# Refining a minibinder against a Chloroflexota DUF1801 protein

The starting design is a helical minibinder of 70 residues, and its target is a DUF1801 domain-containing protein from Chloroflexota.

Target: MVRNGRGRAKSTGRAPDAEDAPTVDGVVDAMEPGRAEIVSRLREIALELEGTNERTVYDGFFREWTPAVYVGARQLFHVHNFRSGLRATVFVGVSSLEPVALHSDEVSPAVRENVAATSGRTMKQVKFPLDSVEDLEPLMELVRLKWLLEVD

Starting design: MERIKRLLTRYVRSLLRNGLPPEIIVSILKMQRRRLERRVRKLRGRGEDSSRPEGIIRIVRSLIRAVQAL

Predicted starting complex, target first:
């Protein structure tokens, strides 16, 4: 039997209730060990930011409970565990966080280019592949700005 | 709170140095303030501690005034 940590006992076609959300630990423990190591390191770095908390968030399109970190009610990022690899997503508002990201000395040229190249009319879903621990720093450049400003 | 003030001041200074118009910086800071004010109201309505967002609001107001004075 293929193990599925998302609690798939019966499908009614409805989105699962929030009270059925798995723990972040449960989702991470089900990952391949190398991926679990990357996500565990990301959780350590992100949760050092004051006022943050973690939870899982359901993605209806991929039918996946994703690890996510918030500051209050503002999502900083979430992580998909795709067959092709881990991918983090940061929501970036075109009129708010984007101008800051494009003009901040704390954001590398590579991350500025990623933000600028992402499509979105009012909100961009900026994506960061996470193939190794070194890939966490580009993600965290943007996450720290979002944490500090608490805007999309 | 001193760390947050230092970081926000550094970011505002960087934005000015890199050519983001002051009126855009003020607009973003006002957006941040309004969202934090809403969070304070929600926390107070639930009887929860709101001291962190309240402190950040004070810093943001000070930065808005500083940028507007330029």
């Amino acid at each position: 039997m293929v193990r599925n940590g998302r609690g798939r006992a019966k499908s009614t076609g409805r989105a699962p209730d929030a009270e059925d959300a798995p723990t972040v630990d449960g989702v991470v423990d089900a990952m391949e060990p190398g991926r679990a190591e990357i996500v565990s390191r990301l959780r350590e770095i992100a949760l050092e930011l004051e006022g943050t908390n973690e939870r899982t968030v359901y993605d209806g399109f991929f039918r996946e409970w994703t690890p996510a970190v918030y500051v209050g009610a503002r999502q900083l990022f979430h992580v998909h565990n795709f067959r092709s690899g881990l991918r983090a997503t940061v929501f970036v508002g075109v009129s708010s966080l984007e101008p800051v990201a494009l003009h901040s000395d704390e954001v590398s040229p590579a991350v500025r280019e990623n933000v600028a190249a992402t499509s979105g009319r009012t909100m961009k879903q900026v994506k960061f592949p996470l193939d190794s621990v070194e890939d966490l720093e580009p993600l965290m450049e943007l996450v720290r700005l979002k944490w500090l400003l608490e805007v999309d | 709170m001193e760390r947050i003030k230092r970081l926000l001041t550094r970011y505002v200074r960087s934005l000015l140095r890199n050519g983001l118009p002051p009126e855009i910086i003020v607009s973003i800071l006002k957006m941040q303030r309004r969202r934090l004010e809403r969070r304070v109201r929600k926390l107070r309505g639930r009887g929860e501690d709101s001291s962190r967002p309240e402190g950040i609001i004070r810093i943001v107001r000070s930065l808005i005034r500083a940028v507007q004075a330029l």

All structures and effects described here are computed predictions, untested by experiment.

The binder's first helix lays hydrophobic side chains against target V100, L145, W147 and L148, and polar ones against target H103, D105 and E106. The second helix covers target S96 and L149, while arginines on the second and third helices reach target E150. Each trial alters the template, meaning the best design so far. Residues belong to the binder unless marked as the target's.

## Trial 1: S14K

S14, in the first helix, hydrogen-bonds to the backbone and side chain of target D105. Lysine is predicted to impair binding severely. No reliable pose emerges, but a long side chain probably cannot reproduce serine's close bonds.

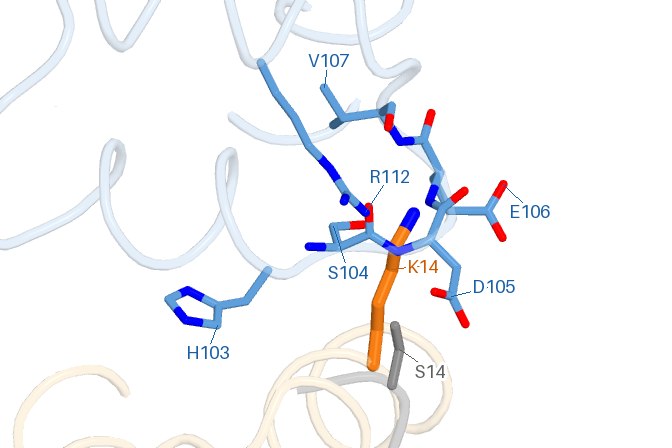
S14K overlaid on the template pose near target D105 and E106, with the old side chain gray, the new one orange and target residues blue. Only one of the repeated predictions is pictured each time, with dashes for its possible hydrogen bonds; the text goes by what most predictions agree on, which may be fewer bonds.

## Trial 2: N18Q

One turn along, N18 hydrogen-bonds to target D105 and the backbone of target H103. Glutamine is predicted to be deleterious, and the binder's placement becomes uncertain. The extra methylene may push the amide past its partners.

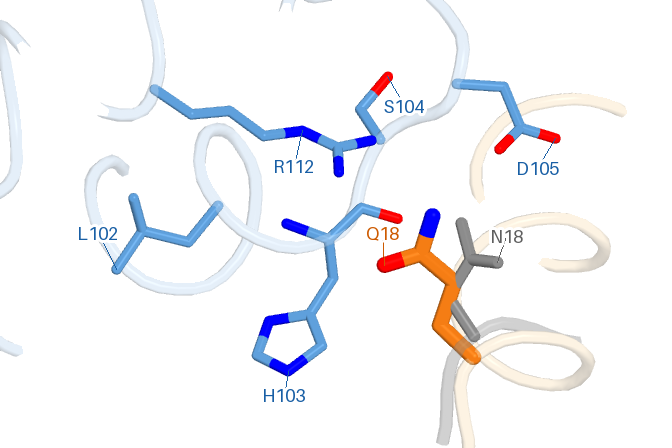
N18Q overlaid on the template pose, beside target H103 and D105.

## Trial 3: R39V

R39, in the second helix, touches target G72 and forms a salt bridge with target E150. Valine is predicted to impair binding. The complex is poorly defined, though losing charge and reach is a plausible cause.

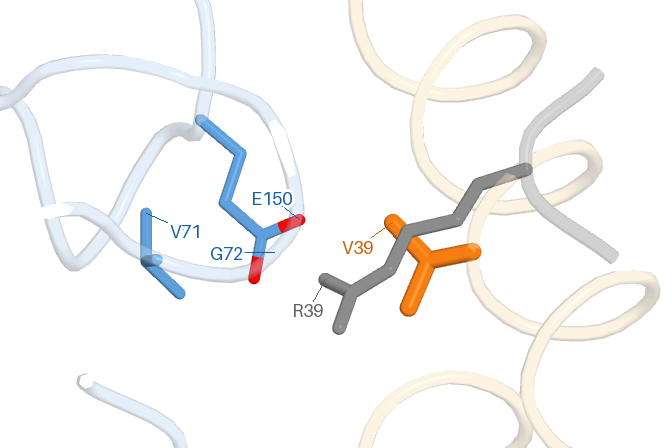
R39V with target V71, G72 and E150.

## Trial 4: N18T/I28V

N18 bonds to target H103 and D105, while I28, in the second helix, rests on target S96 and V100. Together the replacements are predicted to be strongly deleterious. There is no dependable pose, and this trial alone cannot separate their effects.

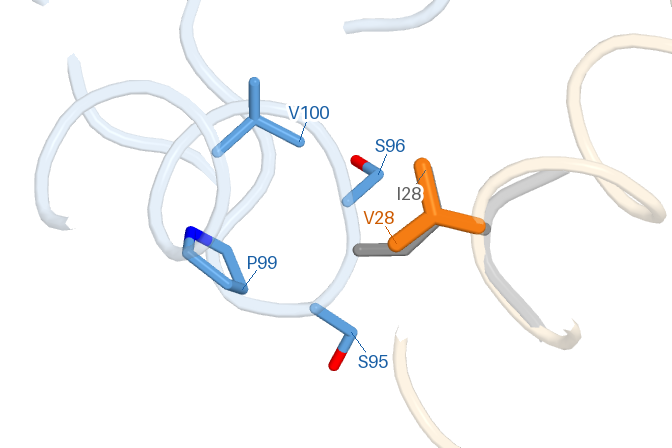
I28V overlaid on the template pose, near target S96 and V100.

## Trial 5: M31F

M31, in the second helix, lies against target S96 and V151. Phenylalanine is predicted to impair binding greatly, leaving the docking unresolved. A rigid ring may not fit where flexible methionine does.

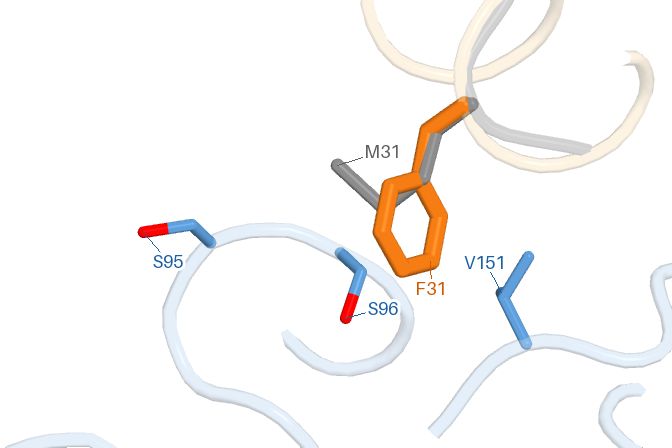
M31F overlaid on the template pose, by target S96 and V151.

## Trial 6: L8W/R10M

In the first helix, L8 touches target L148 and R10 pairs with target E106. This combination is predicted to be deleterious. With no trustworthy pose, either tryptophan's bulk or the missing salt bridge could be responsible.

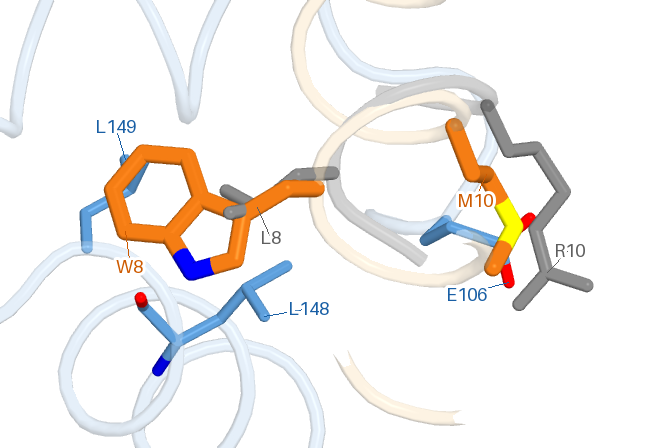
L8W/R10M overlaid on the template pose, with target E106 and L148.

## Trial 7: I28V

I28, which contacts target S96 and V100, now changes alone. Valine is predicted to improve binding greatly, and this variant becomes the template.

V28 keeps both contacts. Elsewhere, I24 meets target P99, L36 meets target D152 and R35 pairs with target E150, while I4 leaves target W147 and L148, and R35 leaves target V151. The smaller side chain may let the second helix settle differently. This also implicates N18T in trial 4.

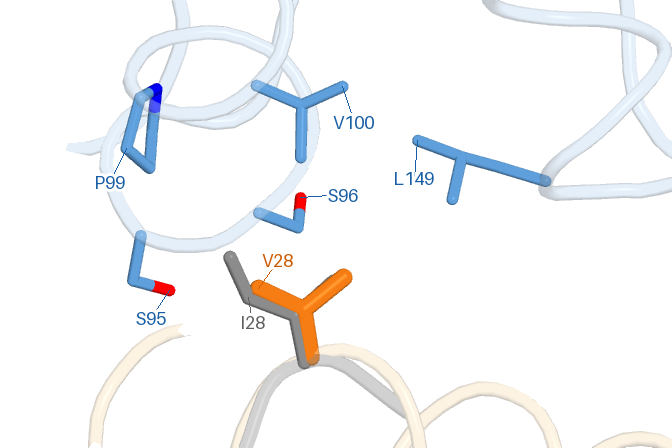
I28V among target S96, P99, V100 and L149.

## Trial 8: L20R

L20, in the loop after the first helix, sits against target P99 and H103. Arginine is predicted to be highly deleterious. No clear arrangement results; these rings probably favor a compact nonpolar neighbor.

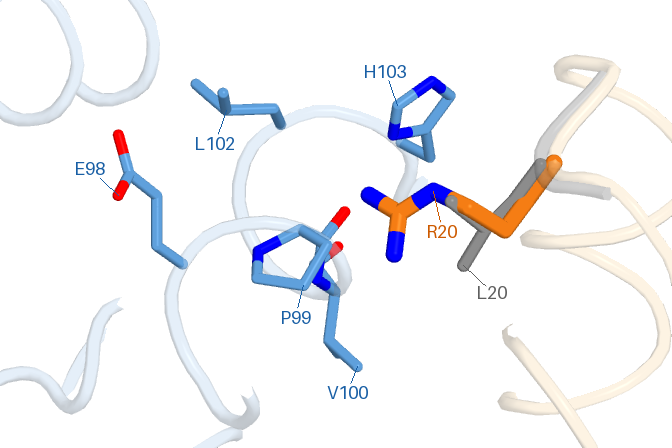
L20R overlaid on the template pose, near target P99 and H103.

## Trial 9: L8M/R39K

L8 contacts target L148, and R39 now forms its salt bridge with target D152. The pair is predicted to be beneficial, and both replacements enter the template.

M8 only grazes target L148, K39 retains the bridge, and V28 gains contact with target L149. These small shifts do not reveal which replacement helps.

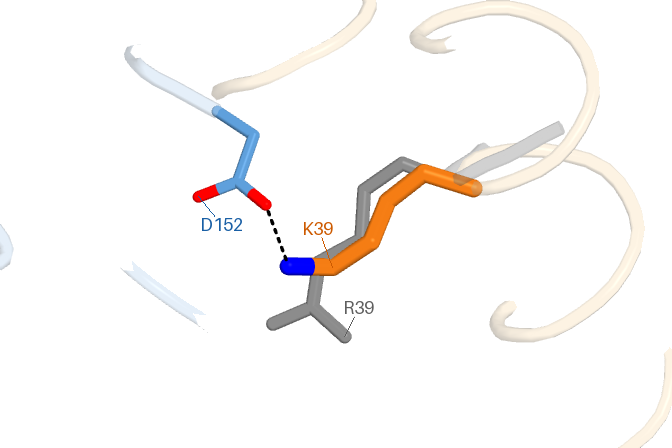
R39K beside target D152.

## Trial 10: I24W/Q32I

In the second helix, I24 touches target P99, and Q32 hydrogen-bonds to the backbone of target L148 and L149. Changing both is predicted to impair binding severely, with no credible pose. Isoleucine cannot make those bonds, but crowding by tryptophan may also contribute.

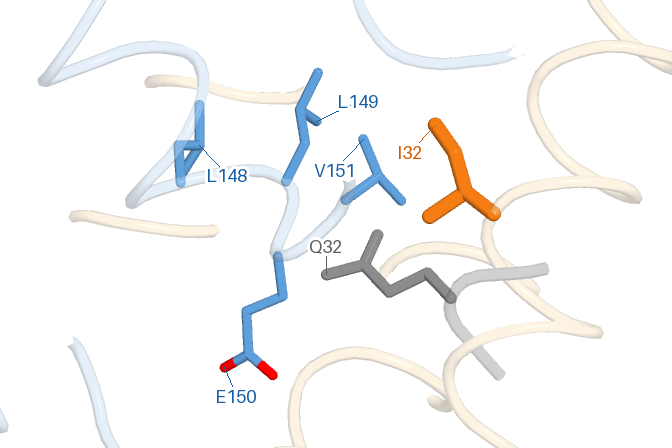
Q32I near target L148 and L149.

## Trial 11: R35N

R35 pairs with target E150 and bonds to the backbone of target L149, but lies against the similarly charged target R74. Asparagine is predicted to be neutral, so the template stands. N35 hydrogen-bonds to target R74, which, with reduced repulsion, may offset the lost interactions.

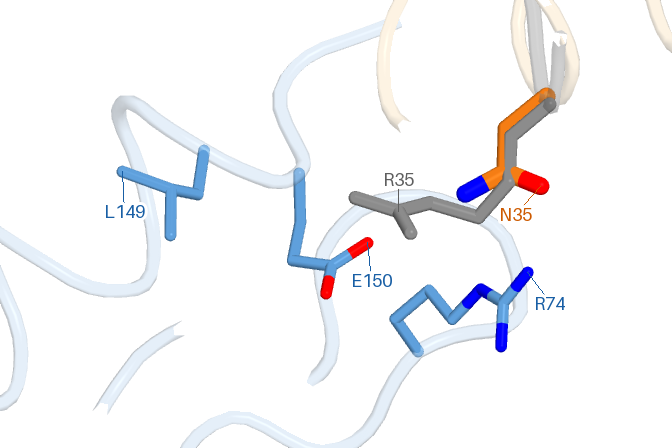
R35N with target R74, L149 and E150.

## Trial 12: S14K

S14 still bonds to target D105 in the updated template. Lysine is again predicted to be strongly deleterious. Here K14 lies against target E106, the bonds to target D105 disappear, and R10 loses its salt bridge. New contacts, including R3 with target E50, apparently cannot compensate.

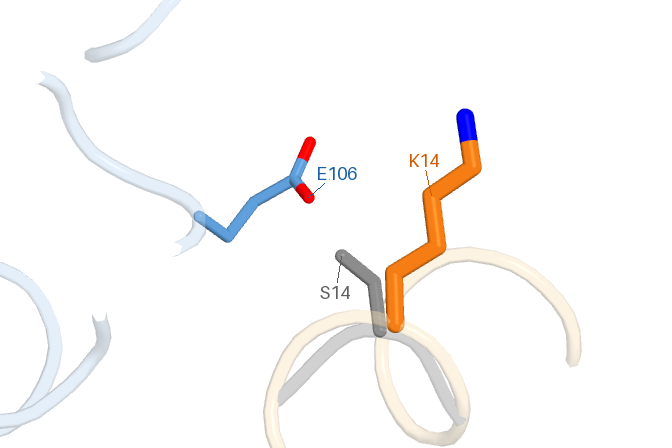
S14K beside target E106, with the template overlaid on the variant's pose.

## Trial 13: R38Q

R38, in the second helix, sits near the positive charge of target R74. Glutamine is predicted to leave binding about the same and is not retained. Q38 makes no persistent target contact, suggesting that the repulsion costs little.

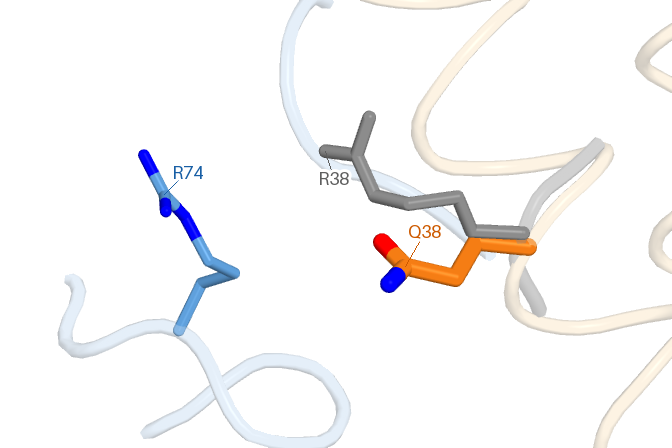
R38Q with target R74.

## Trial 14: Q32L

Q32 touches target L149 and bonds to the backbone of target L148 and L149. Leucine alone is predicted to impair binding greatly. The pose is unreliable, but since leucine is similar in size, the missing hydrogen bonds are the likely cause.

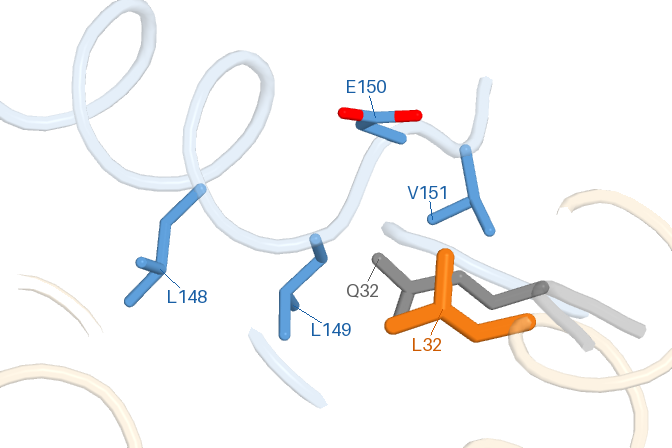
Q32L near target L148 and L149.

## Trial 15: Y11L

Y11, in the first helix, rests on target V100, L148 and L149. Leucine is predicted to improve binding and is carried forward.

L11 contacts target V100, L145 and L148, and M8 settles onto target L148, although R35 loses its salt bridge. A smaller aliphatic side chain probably suits this hydrophobic patch better than a hydroxyl-bearing ring.

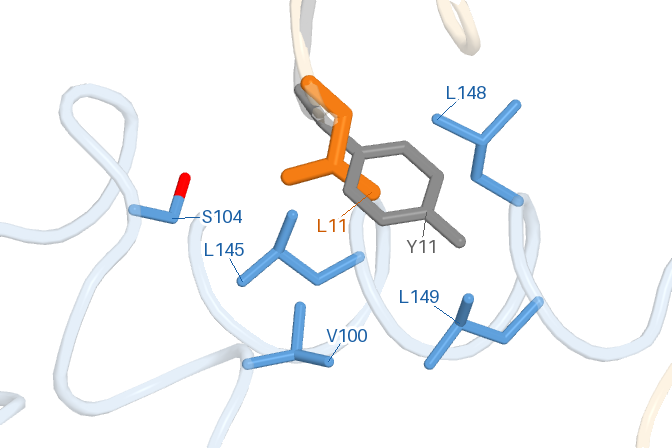
Y11L among target V100, L145, L148 and L149.

## Trial 16: V28F/I56M

V28 touches target S96, V100 and L149, while I56, in the third helix, touches target V151 and D152. The double replacement is predicted to be highly deleterious.

F28 loses target S96, M56 has no lasting contact, and R52 leaves target D152. Bulk at position 28 may be unfavorable, consistent with trial 7, but either replacement could contribute.

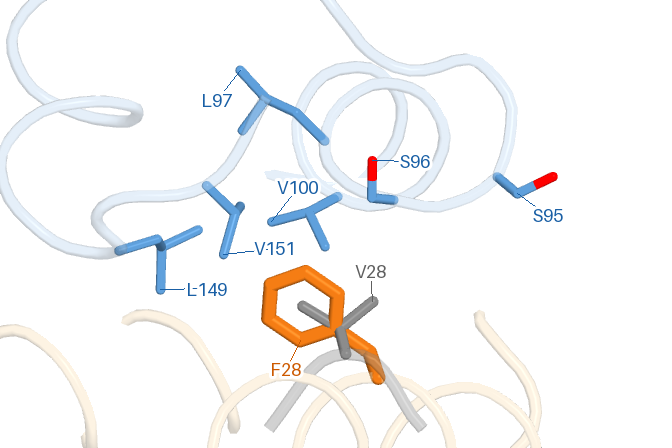
V28F with target S96, V100 and L149.

## Trial 17: L11M

L11 occupies the patch formed by target V100, L145 and L148. Methionine is predicted to be neutral, and leucine stays. M11 keeps these contacts and adds target L149, while R35 regains its salt bridge. Either side chain seems to fill the site adequately.

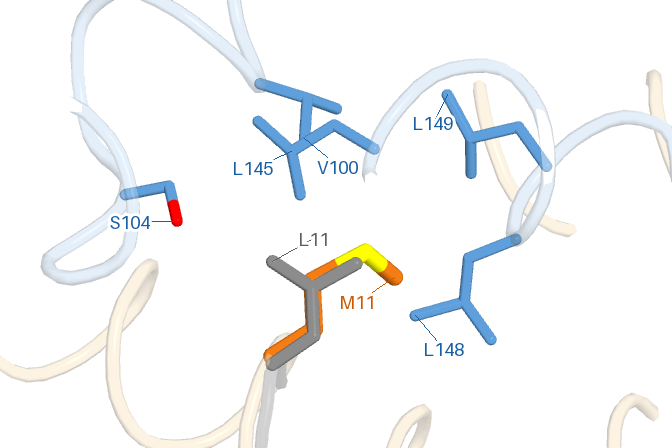
L11M among target V100, L145, L148 and L149.

## Trial 18: M8L/R52N

M8 touches target L148; R52, in the third helix, pairs with target E50 and rests on target D152. The combination is predicted to make little difference, and the template is kept. L8 holds the same contact, while N52 merely brushes target D152. Unless the effects cancel, this salt bridge appears dispensable.

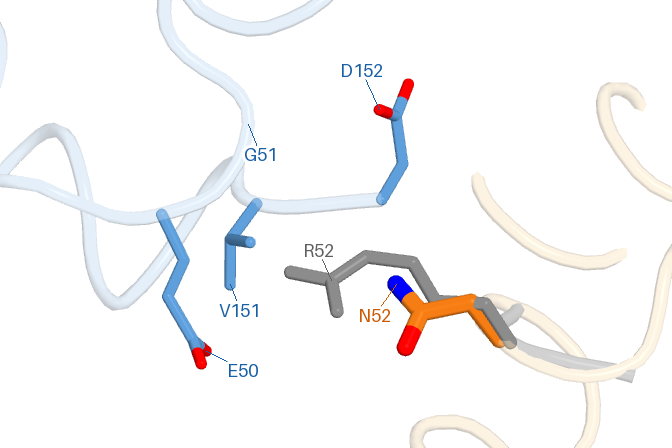
R52N near target E50 and D152.

## Trial 19: R35D

R35 lies against target R74 and bonds to the backbone of target L149. Reversing its charge is predicted to be neutral, so arginine remains. D35 forms a salt bridge with target R74 but approaches target E150, and R38 comes near target R74. Attraction and repulsion plausibly balance.

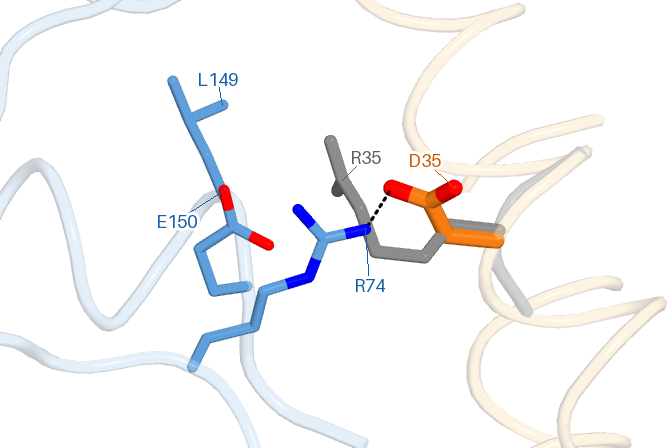
R35D with target R74, L149 and E150.

## The final design: L8M/Y11L/I28V/R39K

The best design combines the replacements from trials 7, 9 and 15. Together they are predicted to improve binding greatly over the start, with a confidently modelled interface.

Final design: MERIKRLMTRLVRSLLRNGLPPEIIVSVLKMQRRRLERKVRKLRGRGEDSSRPEGIIRIVRSLIRAVQAL

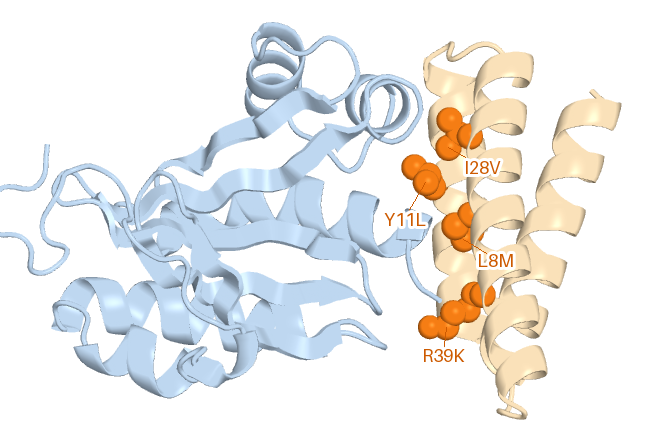
The final complex, with the target pale blue, the binder pale orange and the L8M/Y11L/I28V/R39K side chains as orange spheres.

## What this target wants from a binder

The predictions favor modestly sized aliphatic side chains against target V100, L145, L148 and L149: leucine or methionine at binder position 11, and valine at 28. Around them, they favor precisely placed hydrogen bonds, from S14 and N18 to the target's H103–D105 loop and from Q32 to the backbone of target L148 and L149.

At the edges, the models prefer leucine at 20, methionine at 31 and a positive residue at 39, near the target's acidic C-terminus. Positions 35 and 38, and probably 52, tolerate other polar residues.

The changes to avoid, by these predictions, are lengthening the side chains at 14 or 18, making 32 or 39 hydrophobic, and placing arginine at 20 or an aromatic ring at 11, 31 or possibly 28.